# Fitting a nanobody to a Xenorhabdus DUF6817 protein

The nanobody covers a patch of helices and flanking loops on a DUF6817 domain-containing protein from Xenorhabdus. The surface mixes aromatic and aliphatic side chains with histidines and acidic residues.

Target sequence: MNLLSQIALSYEIDKSKIYGRHHSAHLIQTAGLLRKHGCRKEVIAAGLIHSIYDSNSIYQNNGVPITDRKNIIDITNKEIEELAYYYSLAHVLEDYNHLVSTIFPKRLIGDLADILVCDIIEQIIWCVDEKKIFTYQDAYEHLHKLSPVISYCRESIKVDYYHYLQTSLS

Starting nanobody: EVQLVESGGGLVQPGGSLRLSCAASGFTFSKYIMSWVRQAPGKGLEWIGRISTSGSEYYNPSLKSLVTISRDNSKNTLYLQMNSLRAEDTATYYCARHGGHFLQLAYWGQGTTVTVSS

Modelled complex:
Amino acid sequence: MNLLSQIALSYEIDKSKIYGRHHSAHLIQTAGLLRKHGCRKEVIAAGLIHSIYDSNSIYQNNGVPITDRKNIIDITNKEIEELAYYYSLAHVLEDYNHLVSTIFPKRLIGDLADILVCDIIEQIIWCVDEKKIFTYQDAYEHLHKLSPVISYCRESIKVDYYHYLQTSLS
Amino acid sequence: EVQLVESGGGLVQPGGSLRLSCAASGFTFSKYIMSWVRQAPGKGLEWIGRISTSGSEYYNPSLKSLVTISRDNSKNTLYLQMNSLRAEDTATYYCARHGGHFLQLAYWGQGTTVTVSS
């Protein structure tokens, strides 16, 4: 069952084309990185829909309204939806210490950290390595800001994070 | 308070040119990457391009022959020059400030409408 396609039918979430691609391409590739790292299928699915609640995202002006969370639970399940919901709060807040210490439920921190890191890495692969829209210097500050979540990540995702962080310093 | 105010939109004939302005206030303009984005009626957002803090430009490849982005940090103003306008360039044009999560466009103006019609 294609979760992104089911949500897209109801909420028009893939109208926007940013940085030379439809937003769905970013979502699919983020889920692909999570799968490559052996994340649980619920985490992979949350990565596939991680931005559905972004009301002010340049990817979608009319994301899924927060009042419609029940519909998303019905299409997915409680665990997948809860991950996507808390992930959307990271796009509102820039303080990852605060997200980890106060906002994210402790039981979800590892899963949310994995999605956060794979989201940024996927954007570096496309926007920096492939298309050269941005530079590694641009990416460094955002990679550095993620440091409070890194200890919670799966080991292979930590390795990738430090690889890209090291590349952004050179 | 961050504010972005676009101006310069209006009615223009096909083949014409137009320069849009975006007045920025409430933040240190020179420290932020800025983008232009547009939305045609009934369509999704389309990113036009960005200009770095050093003035380096990158454009959506489908639009790069039609547009030029510039900035004047002394006037806190972002510009979009559009040439050889076509009916399909009819849209609301927004300036946006980068910030927050990587690649997020965090603050937007209300937009200025450009109508290309004979």

Structures and outcomes alike are computed rather than measured, with each change judged by how a structure prediction model scores the interface. Numbering is sequential along each chain and follows no antibody scheme.

At the start, binder framework residues Leu45 and Trp47 pair their backbones with target Lys17. CDR2 lies against target Ile133 and Phe134, while CDR3 reaches the helices carrying target His91, Gln123 and His142. Each nanobody mutant is built on and compared with the baseline, the best design so far.

## Gly58 and Tyr104

Glycine in place of Tyr58, with tyrosine in place of Gln104, is predicted to improve binding. Position 58 gives up target Lys131 and Lys132. Position 104 trades a hydrogen bond to the target His91 backbone for one to Asn56, and packs against target Ser57, His91 and Val92. The ring's broader surface may outweigh the CDR2 loss. Both changes carry forward.

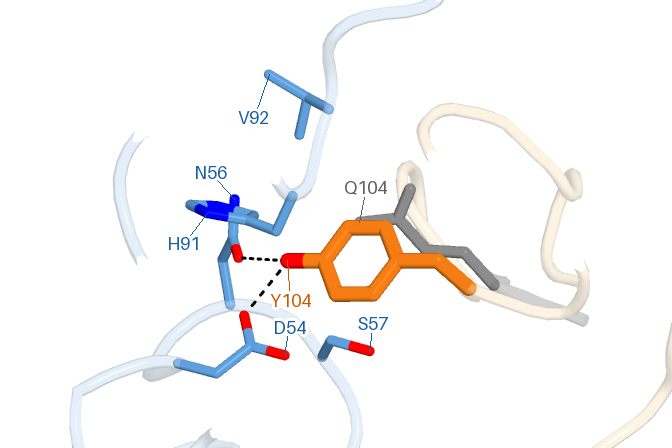
Tyrosine (orange) in place of Gln104 (gray), with target Asn56, His91 and Val92 in blue. Each close-up shows one of several predicted models, with close polar atoms joined by dashes; a bond that most other predictions lack is treated as absent in the text.

## Ser102 and Phe103

Serine in place of Phe102 and phenylalanine in place of Leu103 leave predicted binding about the same. Ser102 hydrogen-bonds to target Gln123, while Phe103 takes over the old ring's contacts with target Ile120, Ile124 and Ala139. One ring apparently compensates for the other, and the baseline stays.

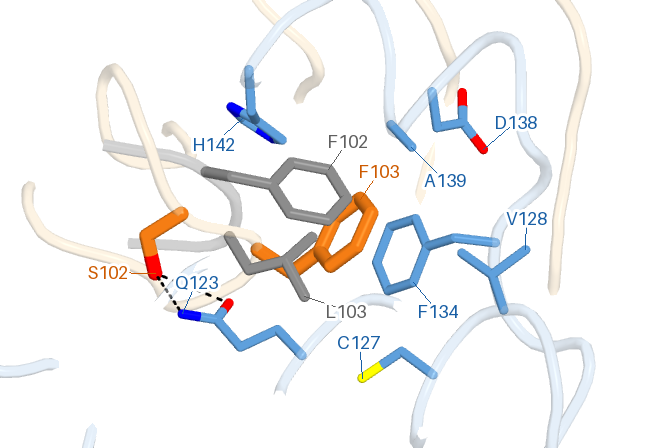
The Ser102 and Phe103 changes, with target Gln123, Phe134 and His142.

## Tyr50 and Leu56

With tyrosine in place of Arg50 and leucine in place of Ser56, the mutant scores below the baseline. Tyr50 still reaches target Ile133 and Phe134, but a neutral hydrogen bond replaces the salt bridge to target Asp138. Leu56, like the serine, only grazes the target. Lost charge or an exposed hydrophobic group could be responsible.

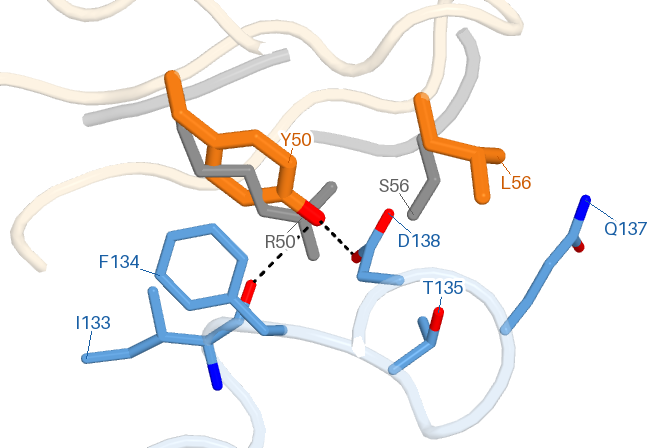
The Tyr50 and Leu56 changes, with target Ile133, Phe134 and Asp138.

## Thr57, Ser102 and Phe105

Threonine in place of Glu57, serine in place of Phe102 and phenylalanine in place of Leu105 together score above the baseline. Phe105 rests against target Ile18 and Tyr19, where leucine made only glancing contact. Ser102 again exchanges packing for a hydrogen bond to target Gln123, and position 57 has no stable contact either way. The new aromatic packing is a plausible, though not isolated, cause. All three changes are kept.

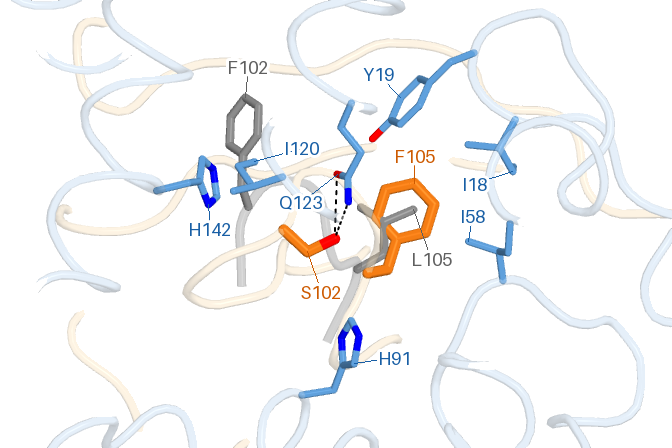
The Ser102 and Phe105 changes, with target Ile18, Tyr19 and Gln123.

## Ala101 and His102

Alanine in place of His101, with histidine in place of Ser102, scores about level with the baseline. Alanine loses side-chain hydrogen bonds to target Tyr87 and Tyr96 but keeps its backbone bond to the latter. His102 leaves target Gln123 for His91. New framework contacts may offset these losses; neither change is kept.

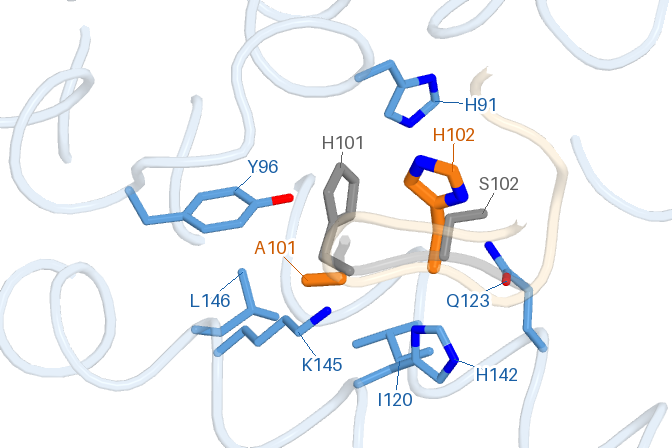
The Ala101 and His102 changes, with target His91, Tyr96 and Gln123.

## His100 and Leu101

Histidine in place of Gly100 and leucine in place of His101 are predicted to impair binding greatly. His100 gains target Lys145 but loses the backbone bond to target Glu94. Leu101 retains most packing but no hydrogen bonds to target Tyr87 or Tyr96. Since alanine was tolerated at 101, the likelier problem is disturbed backbone bonding, perhaps from losing glycine's flexibility.

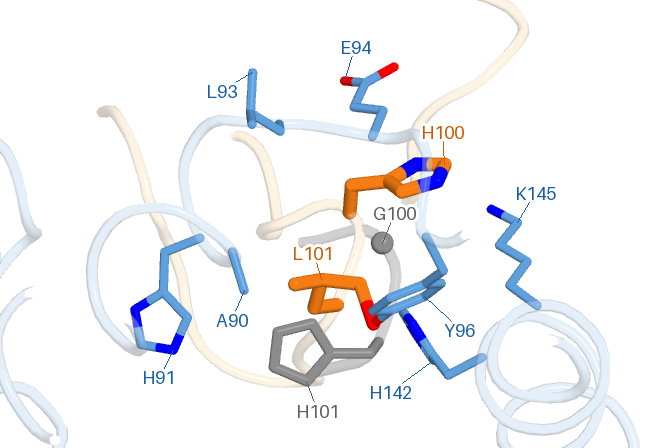
The His100 and Leu101 changes, with target Glu94, Tyr96 and Lys145.

## Ile102 and Lys104

With isoleucine in place of Ser102 and lysine in place of Tyr104, the mutant scores far below the baseline. In the baseline, Tyr104 now sits among target Ile18, Tyr19, His23 and His26 and hydrogen-bonds to Arg21. Lysine may suit that aromatic, partly basic site poorly, and isoleucine cannot make serine's bond to target Gln123. The mutant cannot be placed reliably, so this remains conjecture.

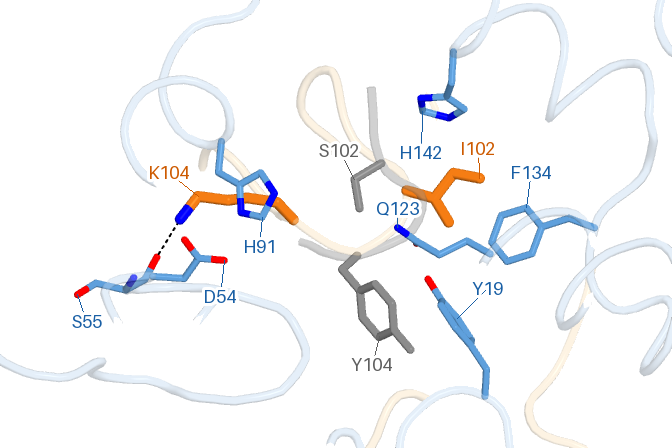
The Ile102 and Lys104 changes, with target Tyr19, His91 and Gln123.

## His33, Ile103 and His105

Histidine in place of Ile33, isoleucine in place of Leu103 and histidine in place of Phe105 are predicted to impair binding severely. His33 adds contacts around target Asp138, but Ile103 loses the backbone bond to target Tyr19. His105 leaves target Ile18 and Tyr19 for hydrogen bonds to Asp54, Tyr59 and His91. The added polar contacts apparently cannot replace the hold on that loop.

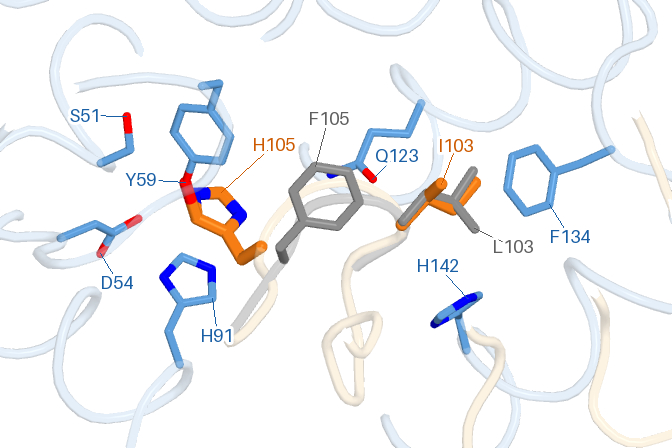
The Ile103 and His105 changes, with target Asp54, Tyr59 and Gln123.

## Met50, Trp98 and Asn104

The mutant with methionine in place of Arg50, tryptophan in place of His98 and asparagine in place of Tyr104 scores far below the baseline. It removes the charge paired with target Asp138, adds bulk beside target Phe134 and deletes a well-packed ring. Its position is too uncertain for contacts to explain the result.

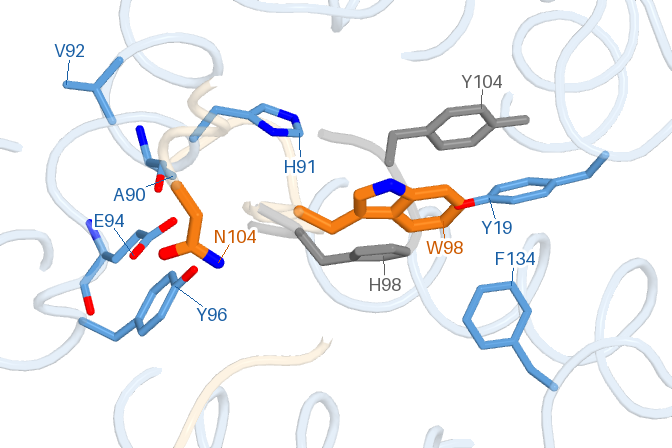
The Trp98 and Asn104 changes laid onto the baseline pose, with target Tyr19, His91 and Phe134.

## His33 and His104

Histidine in place of both Ile33 and Tyr104 is predicted to impair binding. His33 adds a hydrogen bond to the target Asp138 backbone. His104 keeps target Tyr19, His26 and Gln123 but loses Ile18, Arg21, His23 and Ile58, suggesting that the smaller ring underfills the site.

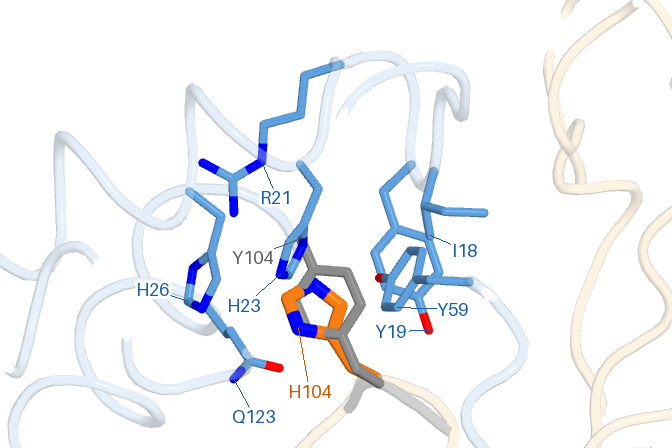
Histidine in place of Tyr104, with target Tyr19, Arg21 and His26.

## Thr33 and His50

Threonine in place of Ile33 and histidine in place of Arg50 are predicted to improve binding. Position 33 swaps packing against target Asp138 for a hydrogen bond to Glu141. His50 stays against target Phe134 and replaces the Asp138 salt bridge with a hydrogen bond, and binder Ser56 now bonds there too. Compact polar groups seem to suit this acidic stretch. Both changes enter the baseline.

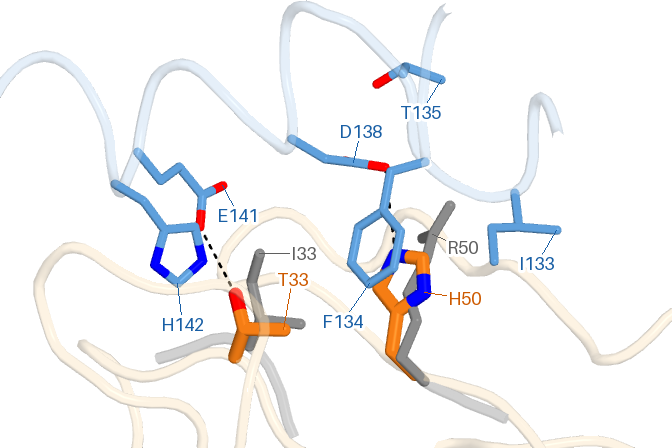
The Thr33 and His50 changes, with target Phe134, Asp138 and Glu141.

## His53 and Asn103

Histidine in place of Thr53, with asparagine in place of Leu103, scores far below the baseline. His53 loses the hydrogen bond to target Glu141. Asn103 keeps its backbone bonds and gains a bond to target His142, but sheds packing against Gln123, Cys127 and His142. A polar amide probably fills leucine's niche poorly, though CDR2 also loses its bonds to target Asp138.

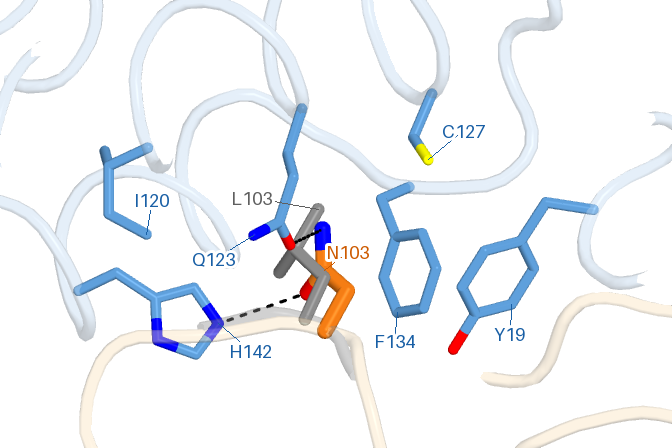
Asparagine in place of Leu103, with target Tyr19, Cys127 and His142.

## Gly52, Asp100 and Glu106

Glycine in place of Ser52, aspartate in place of Gly100 and glutamate in place of Ala106 are predicted to impair binding sharply. Positions 52 and 106 make little contact before or after. Asp100 keeps glycine's backbone bonds and forms a salt bridge with target Lys145, but presses against target Glu94, which binder Glu106 also approaches. Repulsion is a likely contributor.

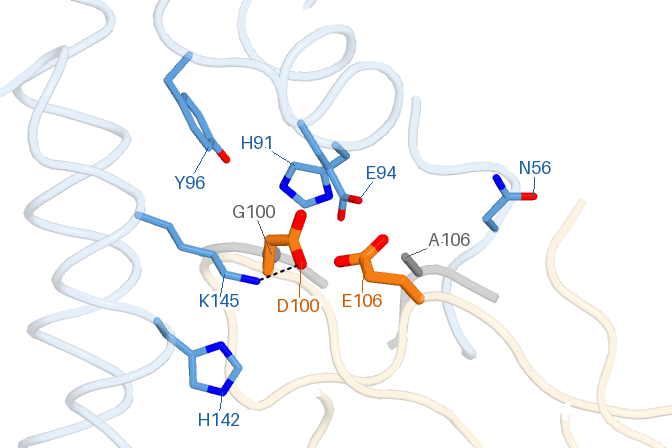
The Asp100 and Glu106 changes, with target Glu94 and Lys145.

## Tyr97 and Val103

With tyrosine in place of Arg97 and valine in place of Leu103, the score falls far below the baseline. The changes remove a salt bridge to target Glu94 and shorten the side chain facing target Cys127 and Phe134. Either could matter, but no dependable structure emerges to distinguish them.

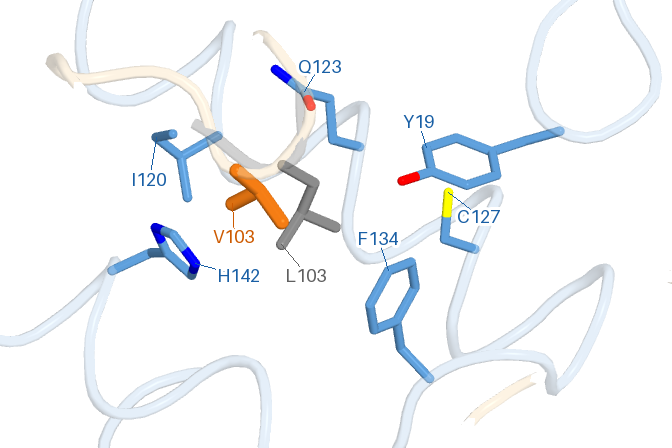
Valine in place of Leu103, with target Tyr19, Cys127 and Phe134.

## Arg50 and Tyr58

Restoring arginine in place of His50 and tyrosine in place of Gly58 is predicted to impair binding. Both contact target Ile133, and the salt bridge to target Asp138 returns. However, binder Ser56 loses its bond to that aspartate, and binder Leu103 its packing against target Tyr19. The larger pair may disturb nearby contacts.

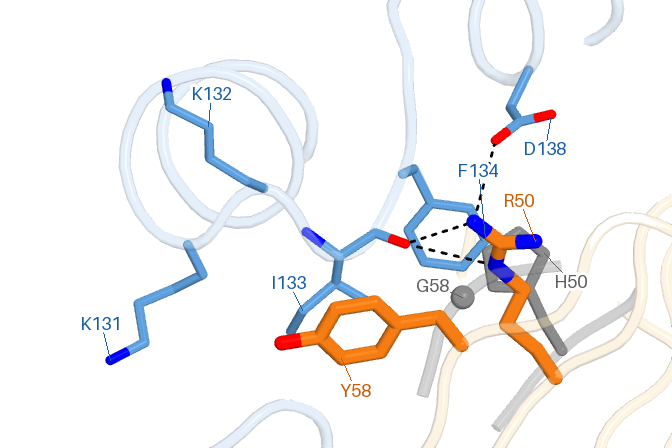
The Arg50 and Tyr58 changes, with target Ile133, Phe134 and Asp138.

## Phe102 and Gln104

Phenylalanine in place of Ser102 and glutamine in place of Tyr104, both starting residues, score far below the baseline. Phe102 packs broadly but lacks serine's hydrogen bonds to target Gln123 and His142. Gln104 turns to target His91, vacating the site around target Tyr19 and His26. Packing at 102 apparently cannot cover these losses.

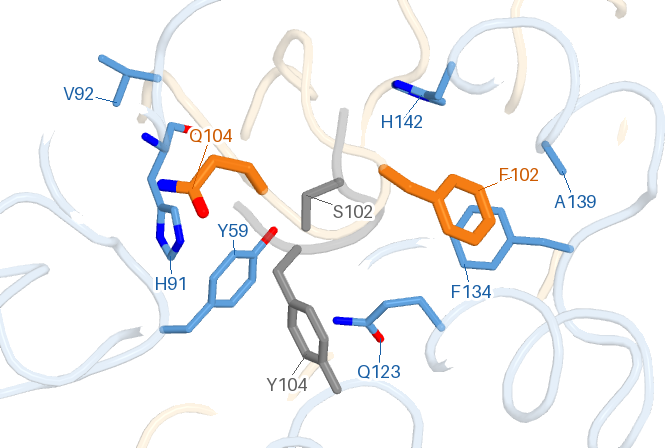
The Phe102 and Gln104 changes, with target His91, Gln123 and His142.

## The resulting design

The best design carries Thr33, His50, Thr57, Gly58, Ser102, Tyr104 and Phe105. It scores far above the start, with a confidently predicted interface.

Final sequence: EVQLVESGGGLVQPGGSLRLSCAASGFTFSKYTMSWVRQAPGKGLEWIGHISTSGSTGYNPSLKSLVTISRDNSKNTLYLQMNSLRAEDTATYYCARHGGHSLYFAYWGQGTTVTVSS

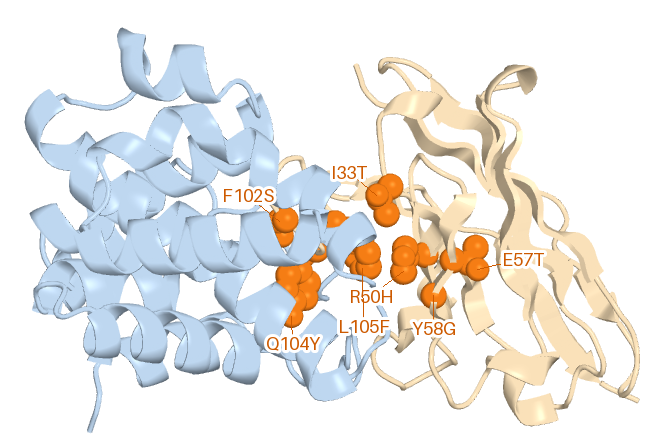
The whole complex, with the target pale blue, the binder pale orange and changed side chains as orange spheres.

## What this target wants from a binder

The predictions favor a CDR3 that grips the target's Ile18 and Tyr19 loop with leucine at 103, tyrosine at 104 and phenylalanine at 105, supported by framework Leu45 and Trp47. Every mutant that loses Tyr104 scores lower, although changes always come in groups, so individual roles are inferred.

Earlier in CDR3, the favored arrangement has arginine at 97 facing target Glu94, glycine at 100 and serine at 102. Position 101 tolerates alanine, at least alongside His102. Opposite target Asp138 and Glu141, the predictions favor compact hydrogen-bonding residues: binder Thr33, His50, Thr53 and Ser56.

They disfavor negative charge near target Glu94, polar or beta-branched side chains at binder position 103, and trading the large rings at 104 and 105 for smaller polar groups.